User: A tyrosine on a strand near the C-terminus marks this site on a bacterial DUF4911 domain-containing protein. How do edits affect an antibody Fv against it?

Target: MSESVLRIYFPKEEIVFLQTLIESLEGKAMILYTYVEENVGIMDLSFDSKFSKDINSFLKEVSEYFPLIYEPVNFGNA

Starting Fv: VH: EVQLVQSGAEVKKPGSSVKVSCKASGYTFSNYAISWVRQAPGQGLEWMGEIIPIRGTTYYAQKFQGRVTITADESTSTAYMELSSLRSEDTAVYYCARGDGGYFDGLKYWGQGTLVTVSS VL: NFMLTQPHSVSESPGKTVTISCTRSSGSIGGYDVQWYQQRPGSAPTTVIYRDDKRPSGVPDRFSGSIDSSSNSASLTISGLKTEDEADYYCQSSDLRLAIAVFGGGTKLTVL

Here is the predicted structure of the unmutated complex.
Amino acid sequence: MSESVLRIYFPKEEIVFLQTLIESLEGKAMILYTYVEENVGIMDLSFDSKFSKDINSFLKEVSEYFPLIYEPVNFGNA
Amino acid sequence: EVQLVQSGAEVKKPGSSVKVSCKASGYTFSNYAISWVRQAPGQGLEWMGEIIPIRGTTYYAQKFQGRVTITADESTSTAYMELSSLRSEDTAVYYCARGDGGYFDGLKYWGQGTLVTVSS
Amino acid sequence: NFMLTQPHSVSESPGKTVTISCTRSSGSIGGYDVQWYQQRPGSAPTTVIYRDDKRPSGVPDRFSGSIDSSSNSASLTISGLKTEDEADYYCQSSDLRLAIAVFGGGTKLTVL
């Protein structure tokens, strides 16, 4: 079993909306934490790597509602 | 209309460096990853790395780690790729390309390409 | 890291159908989206399929993409071949955990 973590950057005013939308993933992903830095909402989302495609599709759909950037949290490349 | 316009062709000697620019227009530059892909003559496409300008974090293919530096200047909406210690096998067309916001996304818009020729 | 393997070349007559395969060496092909790019000589690549099976606006519906989990591969299928389809075709995928993007080696399509 492999864990993937994405760090999501989004408008801070969308925190509750994004959290609510993540509930639609029905346990495929878990919010590790959410915080605000420099007026940017930041959320780390953890999921089993087998759901990577589902998570990507979800984030693409969310980006239709507000600006959203995400990147892997990974030690292997920098 | 999204456009990526690259700097002109370059001829370089082995051991030198090249810095290719990619000026973006038609969108919010800071919010989208810019990827660099090269293609040697008669060869396939090769991913070099990428950056999201507002994040500043870069990712590089292992093959280029230590020789490539990808940067972005938000004030001019321009991304750069610098490749050092050039060798003849670095002769290629270098493309910048943009996806739909996330790292490691499919590429949607491509620059026109920049030919870099490395010869003695 | 992983590789995407494509046949070096394929050919077929106008009006016929070809399928170009793209096999992932390790990890699941179904774990992340697959794109297909068309490149004509002297031109930048253009996208013909994204997110496995979707066509950008302007791409004919005779282009289709599919995933086969059992062979760990993606396929680009072009039906009703036209001479203008003669080009190089590249698959591309990524791995978020490895933080990499990978192109297949490319396939030269010849329309005889």

Model: Every effect comes from comparing interface scores of predicted structures, so structures and outcomes alike are computed, not measured. H: and L: mark the heavy and light chains, each numbered sequentially; target residues have no prefix. Each variant is compared with the parent, the best design so far.

User: What does H:I52F do in CDR-H2, where the isoleucine rests against I69?

Model: The variant ranks about level with the parent. Phenylalanine only grazes E71, and H:R55 moves its salt bridge from E71 to E37, so the bulk seems merely to rearrange contacts.

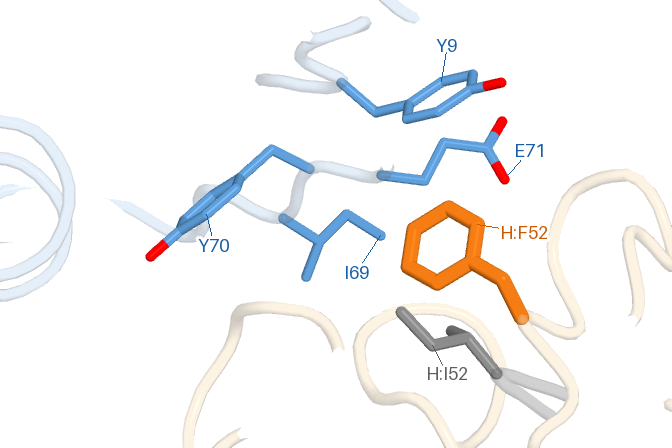
H:I52F near Y9, I69 and E71, with the old side chain gray, the new one orange and target residues blue. In every panel, a dashed line is a polar contact in that particular model; a bond that most other predictions lack is treated as absent in the text.

User: L:R51 in CDR-L2 hydrogen-bonds to S57 on a target helix. What about L:R51K?

Model: Predicted binding is weaker. No reliable pose emerges, so it is only an inference that lysine, though still positive, lacks the reach and hydrogen-bonding geometry needed here.

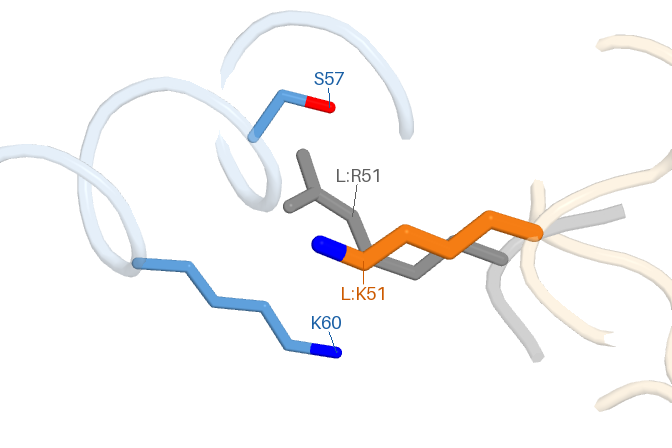
L:R51K with S57 and K60.

User: And H:D100L, at a CDR-H3 aspartate that just brushes K60?

Model: It ranks lower, and the complex cannot be modelled with confidence. Removing a negative charge near the lysine may be the cost.

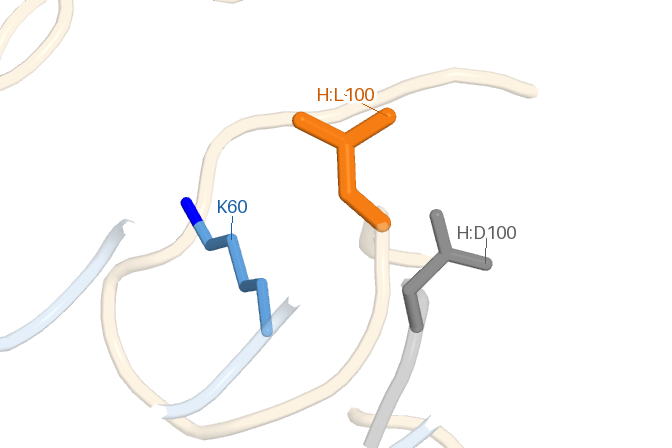
H:D100L beside K60.

User: H:Y103 in CDR-H3 makes a backbone hydrogen bond with Y70 and leans on E71. How does H:Y103L fare?

Model: Predicted binding hardly changes. Leucine still meets E71 but lacks the backbone bond; new packing elsewhere, including H:N31 on P67, may compensate.

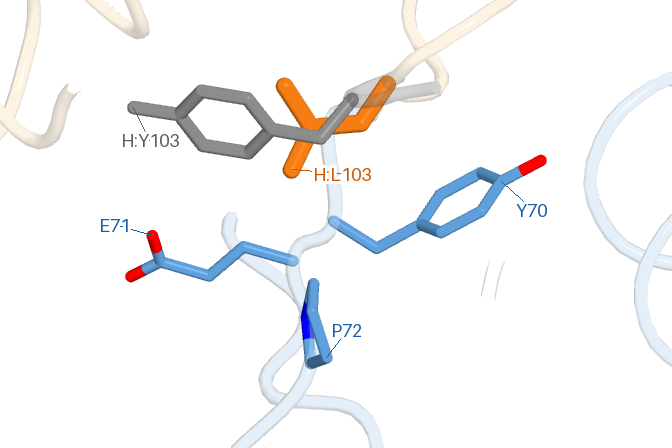
H:Y103L with Y70, E71 and P72.

User: In CDR-H2, H:Y59 contacts P72 and N77 and hydrogen-bonds to the P72 backbone. What follows from H:Y59R?

Model: The two are comparable by the score. Arginine keeps both P72 interactions and forms a salt bridge with E71, but H:R55 loses its own, plausibly an even trade.

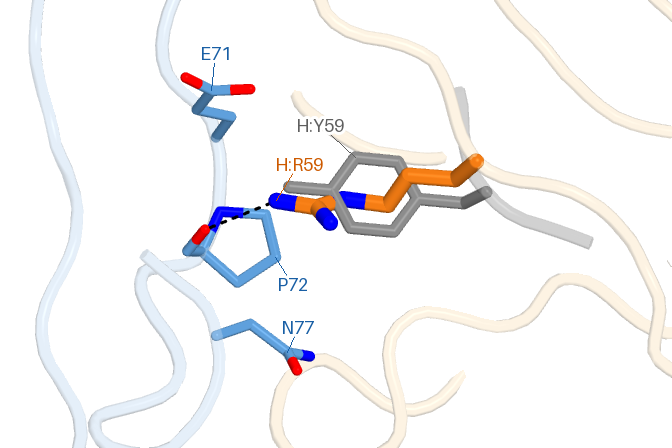
H:Y59R with E71, P72 and N77.

User: What of L:A99N in CDR-L3, where alanine skims P72?

Model: The ranking stays about the same. The pose shifts, but asparagine only skims P72 and N74, suggesting a peripheral position.

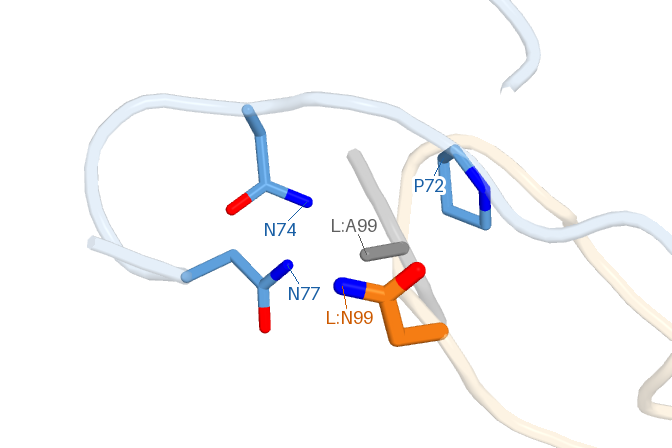
L:A99N near P72, N74 and N77.

User: L:G30 in CDR-L1 has marginal contact with K53. Does L:G30A matter?

Model: It is a similar predicted binder. Alanine gains a backbone hydrogen bond to K53 while L:G31 loses one, which probably cancels out.

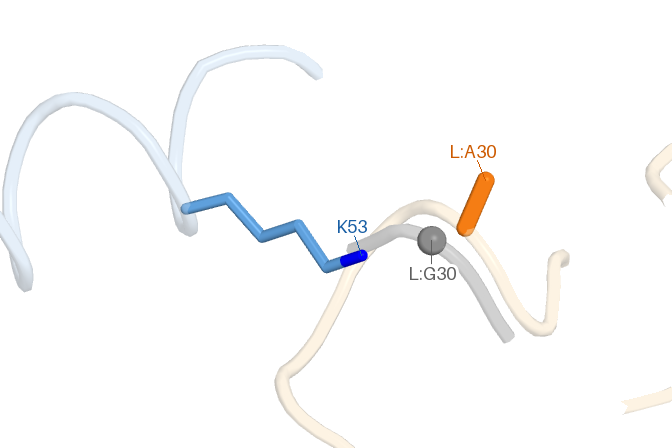
L:G30A beside K53.

User: Nearby L:Y32 also scarcely reaches K53. How about L:Y32T?

Model: It ranks alongside the parent. Threonine is just as marginal, and the shifted pose exchanges polar contacts for CDR-H2 packing, apparently without net benefit.

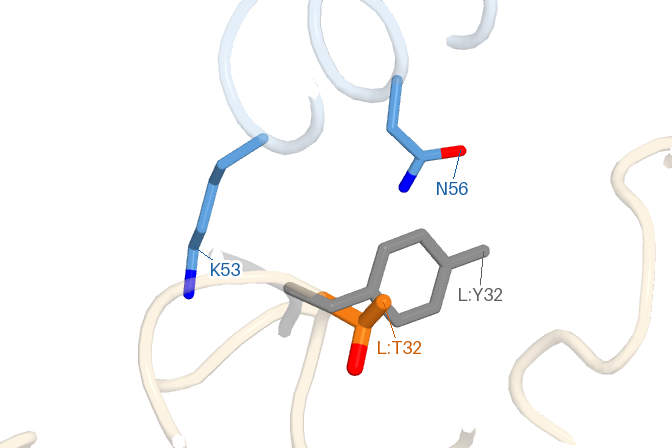
L:Y32T with K53 and N56.

User: Between them, L:G31 hydrogen-bonds to K53, backbone to backbone. What does L:G31Y do?

Model: Predicted binding is stronger, and this variant becomes the parent. Tyrosine keeps that bond and lies against the loop residues S49 and K50, likely covering surface that glycine cannot. Across the interface, H:T57 engages E71 as H:R55 switches to E37, which may also contribute.

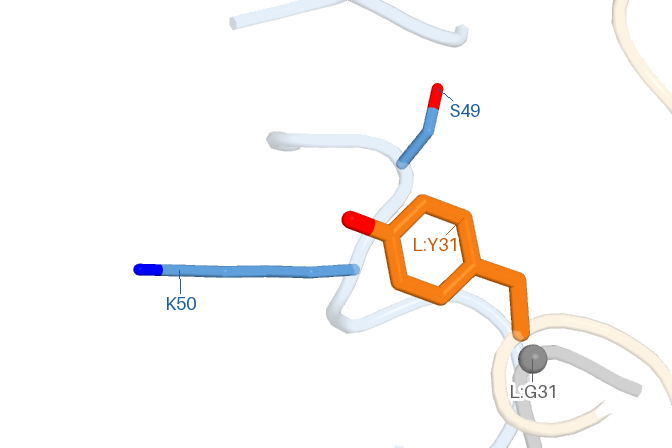
L:G31Y with S49 and K50.

User: In this parent, H:Y103 sits against L6, Y70 and P72. What happens with H:Y103H?

Model: The score is essentially unchanged. Histidine contacts E71 and P72 and bonds to Y70 through the backbone, perhaps offsetting the lost packing on L6 and Y70.

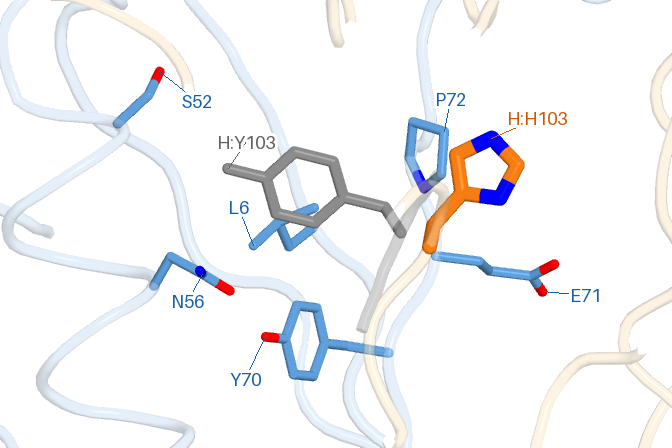
H:Y103H with L6, Y70, E71 and P72.

User: H:T57 in CDR-H2 both touches and hydrogen-bonds to E71. How does H:T57S compare?

Model: It ranks higher and is carried forward. Serine retains the hydrogen bond without the packing, suggesting that the hydroxyl is the useful part and threonine's methyl is awkward beside the carboxylate.

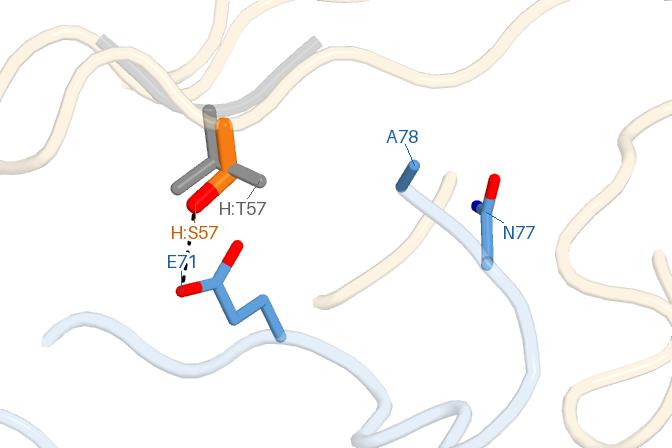
H:T57S with E71, N77 and A78.

User: H:Y103 now touches L6, N56 and Y70. What about H:Y103I?

Model: Predicted binding holds about steady. Isoleucine lies along Y70, E71 and P72, but L:L96 loses contact with S4, F47 and P72, which may balance that out.

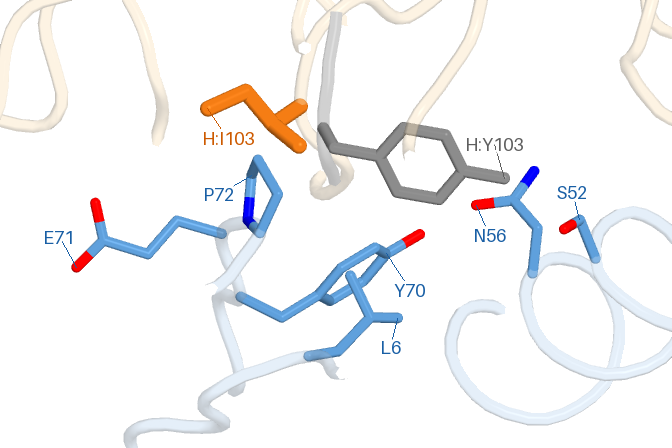
H:Y103I with L6, N56, Y70, E71 and P72.

User: H:G101 in CDR-H3 lightly contacts K60, L68, I69 and Y70. What is the effect of H:G101K?

Model: The variant is inferior by the score. Lysine reaches S63 and makes a backbone bond with Y70, so the contacts don't explain the drop. Crowding, or added positive charge near K60, is a possible cause.

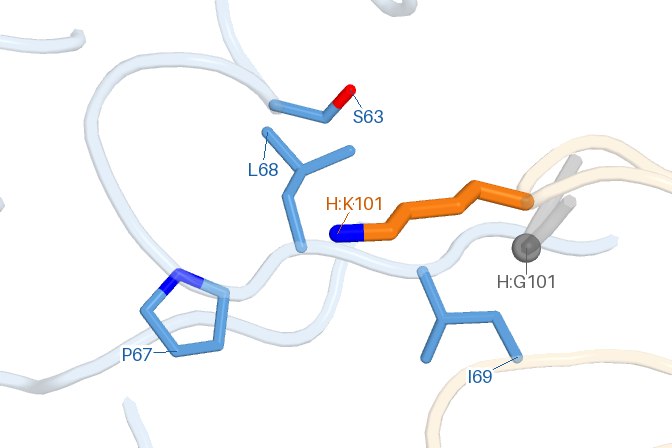
H:G101K with S63, P67, L68 and I69.

User: In the same loop, H:D105 forms a salt bridge with K60. And H:D105E?

Model: It is a poorer predicted binder. Glutamate hydrogen-bonds to Y70 instead, and H:Y103 leaves L6. The extra methylene probably puts the charge out of position for K60.

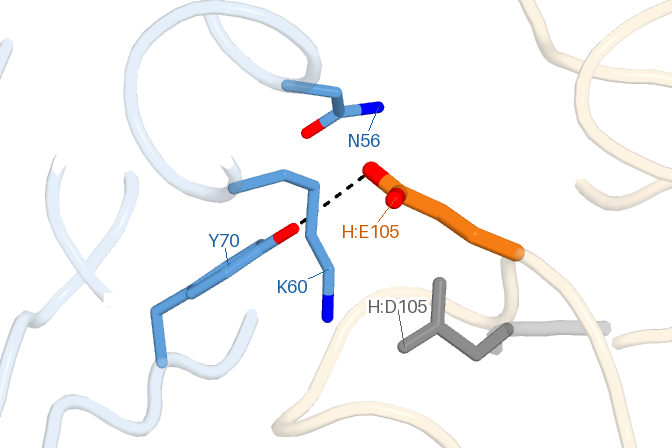
H:D105E with N56, K60 and Y70.

User: What does H:Y103A do, replacing the ring that meets L6, N56 and Y70?

Model: This variant ranks better and becomes the parent. Alanine bonds to the Y70 backbone and touches E71, while H:D100 settles against K60, although some contacts elsewhere disappear. Histidine makes the same backbone bond without a gain, so small size may be what helps, letting the loop fit more easily against the strand.

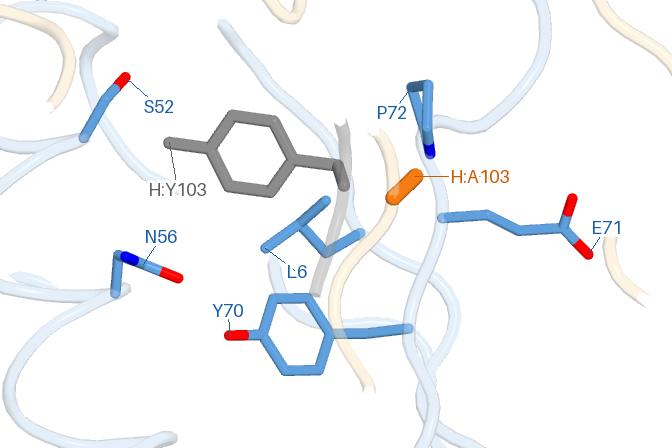
H:Y103A with L6, N56, Y70 and E71.

User: H:R55 in CDR-H2 rests on Y9 and pairs with E37. How does the charge reversal H:R55D fare?

Model: It roughly ties with the parent, which keeps arginine. Aspartate stays on Y9 and adds a hydrogen bond to it, possibly making up for the lost salt bridge and the nearby negative charge of E71.

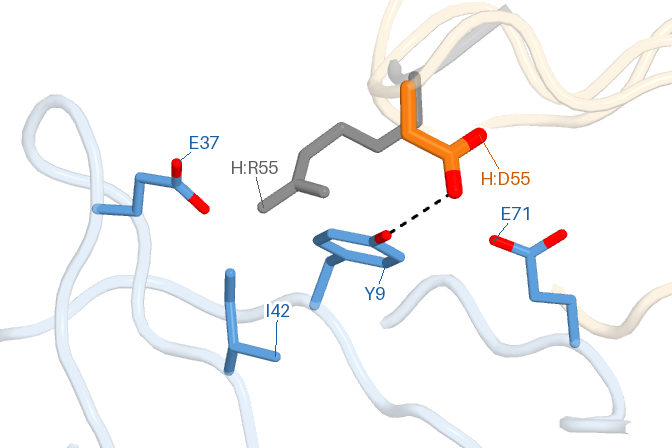
H:R55D with Y9, E37, I42 and E71.

User: H:Y59 now hydrogen-bonds to E71 and lies on P72. What does H:Y59R do in this parent?

Model: Here it ranks worse. Arginine makes a salt bridge with E71, but H:I54 loses I69 and H:D100 loses K60. Those losses may outweigh the bridge; an edit's effect can depend on its parent.

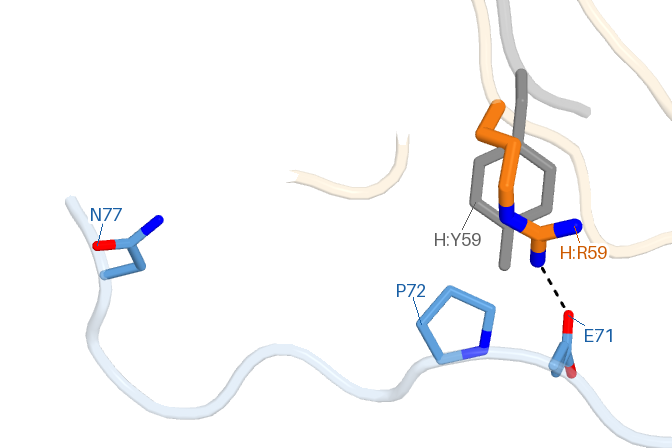
H:Y59R beside E71, P72 and N77.

User: And H:D105L, at the aspartate paired with K60?

Model: Predicted binding is weaker. Leucine only brushes N56 and Y70, and L:D33 loses its hydrogen bond to N56. As with glutamate, the missing K60 salt bridge is the likely reason.

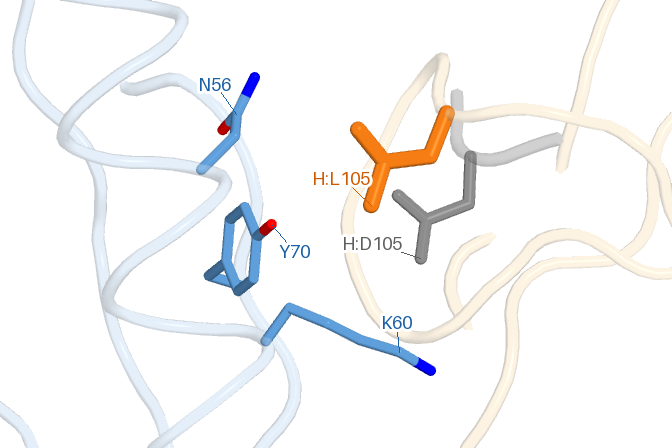
H:D105L with N56, K60 and Y70.

User: Which design ranks highest overall?

Model: The one carrying L:G31Y, H:T57S and H:Y103A. It ranks far better than the start, and its interface is predicted with confidence.

Its sequence: VH: EVQLVQSGAEVKKPGSSVKVSCKASGYTFSNYAISWVRQAPGQGLEWMGEIIPIRGSTYYAQKFQGRVTITADESTSTAYMELSSLRSEDTAVYYCARGDGGAFDGLKYWGQGTLVTVSS VL: NFMLTQPHSVSESPGKTVTISCTRSSGSIGYYDVQWYQQRPGSAPTTVIYRDDKRPSGVPDRFSGSIDSSSNSASLTISGLKTEDEADYYCQSSDLRLAIAVFGGGTKLTVL

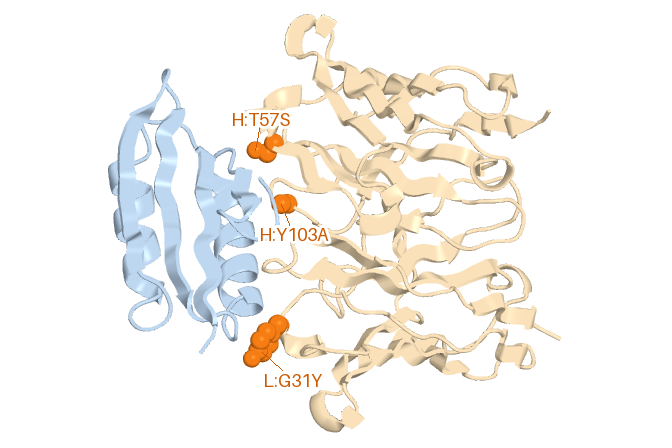
The whole final complex, target pale blue and binder pale orange, with side chains that differ from the start as orange spheres.

User: What does this target want from a binder?

Model: Along the strand from I69 to P72, the predictions favor small CDR-H3 residues, H:G101 and H:A103, whose backbones pair with Y70. The hydroxyls of H:S57 and H:Y59 hold E71, the rings of H:Y59 and H:F104 cover P72, and H:I54 supplies nonpolar contact with Y9, V40 and I69.

On the helix, they favor aspartates facing the lysines, H:D100 and H:D105 at K60 and L:D52 at K53, with L:R51 reaching S57. The adjoining loop at S49 and K50 suits the aromatic side chain of L:Y31.

They disfavor lengthening H:D105, replacing either CDR-H3 aspartate with leucine, putting lysine in place of H:G101 or L:R51 and, in the final design, swapping H:Y59 for arginine.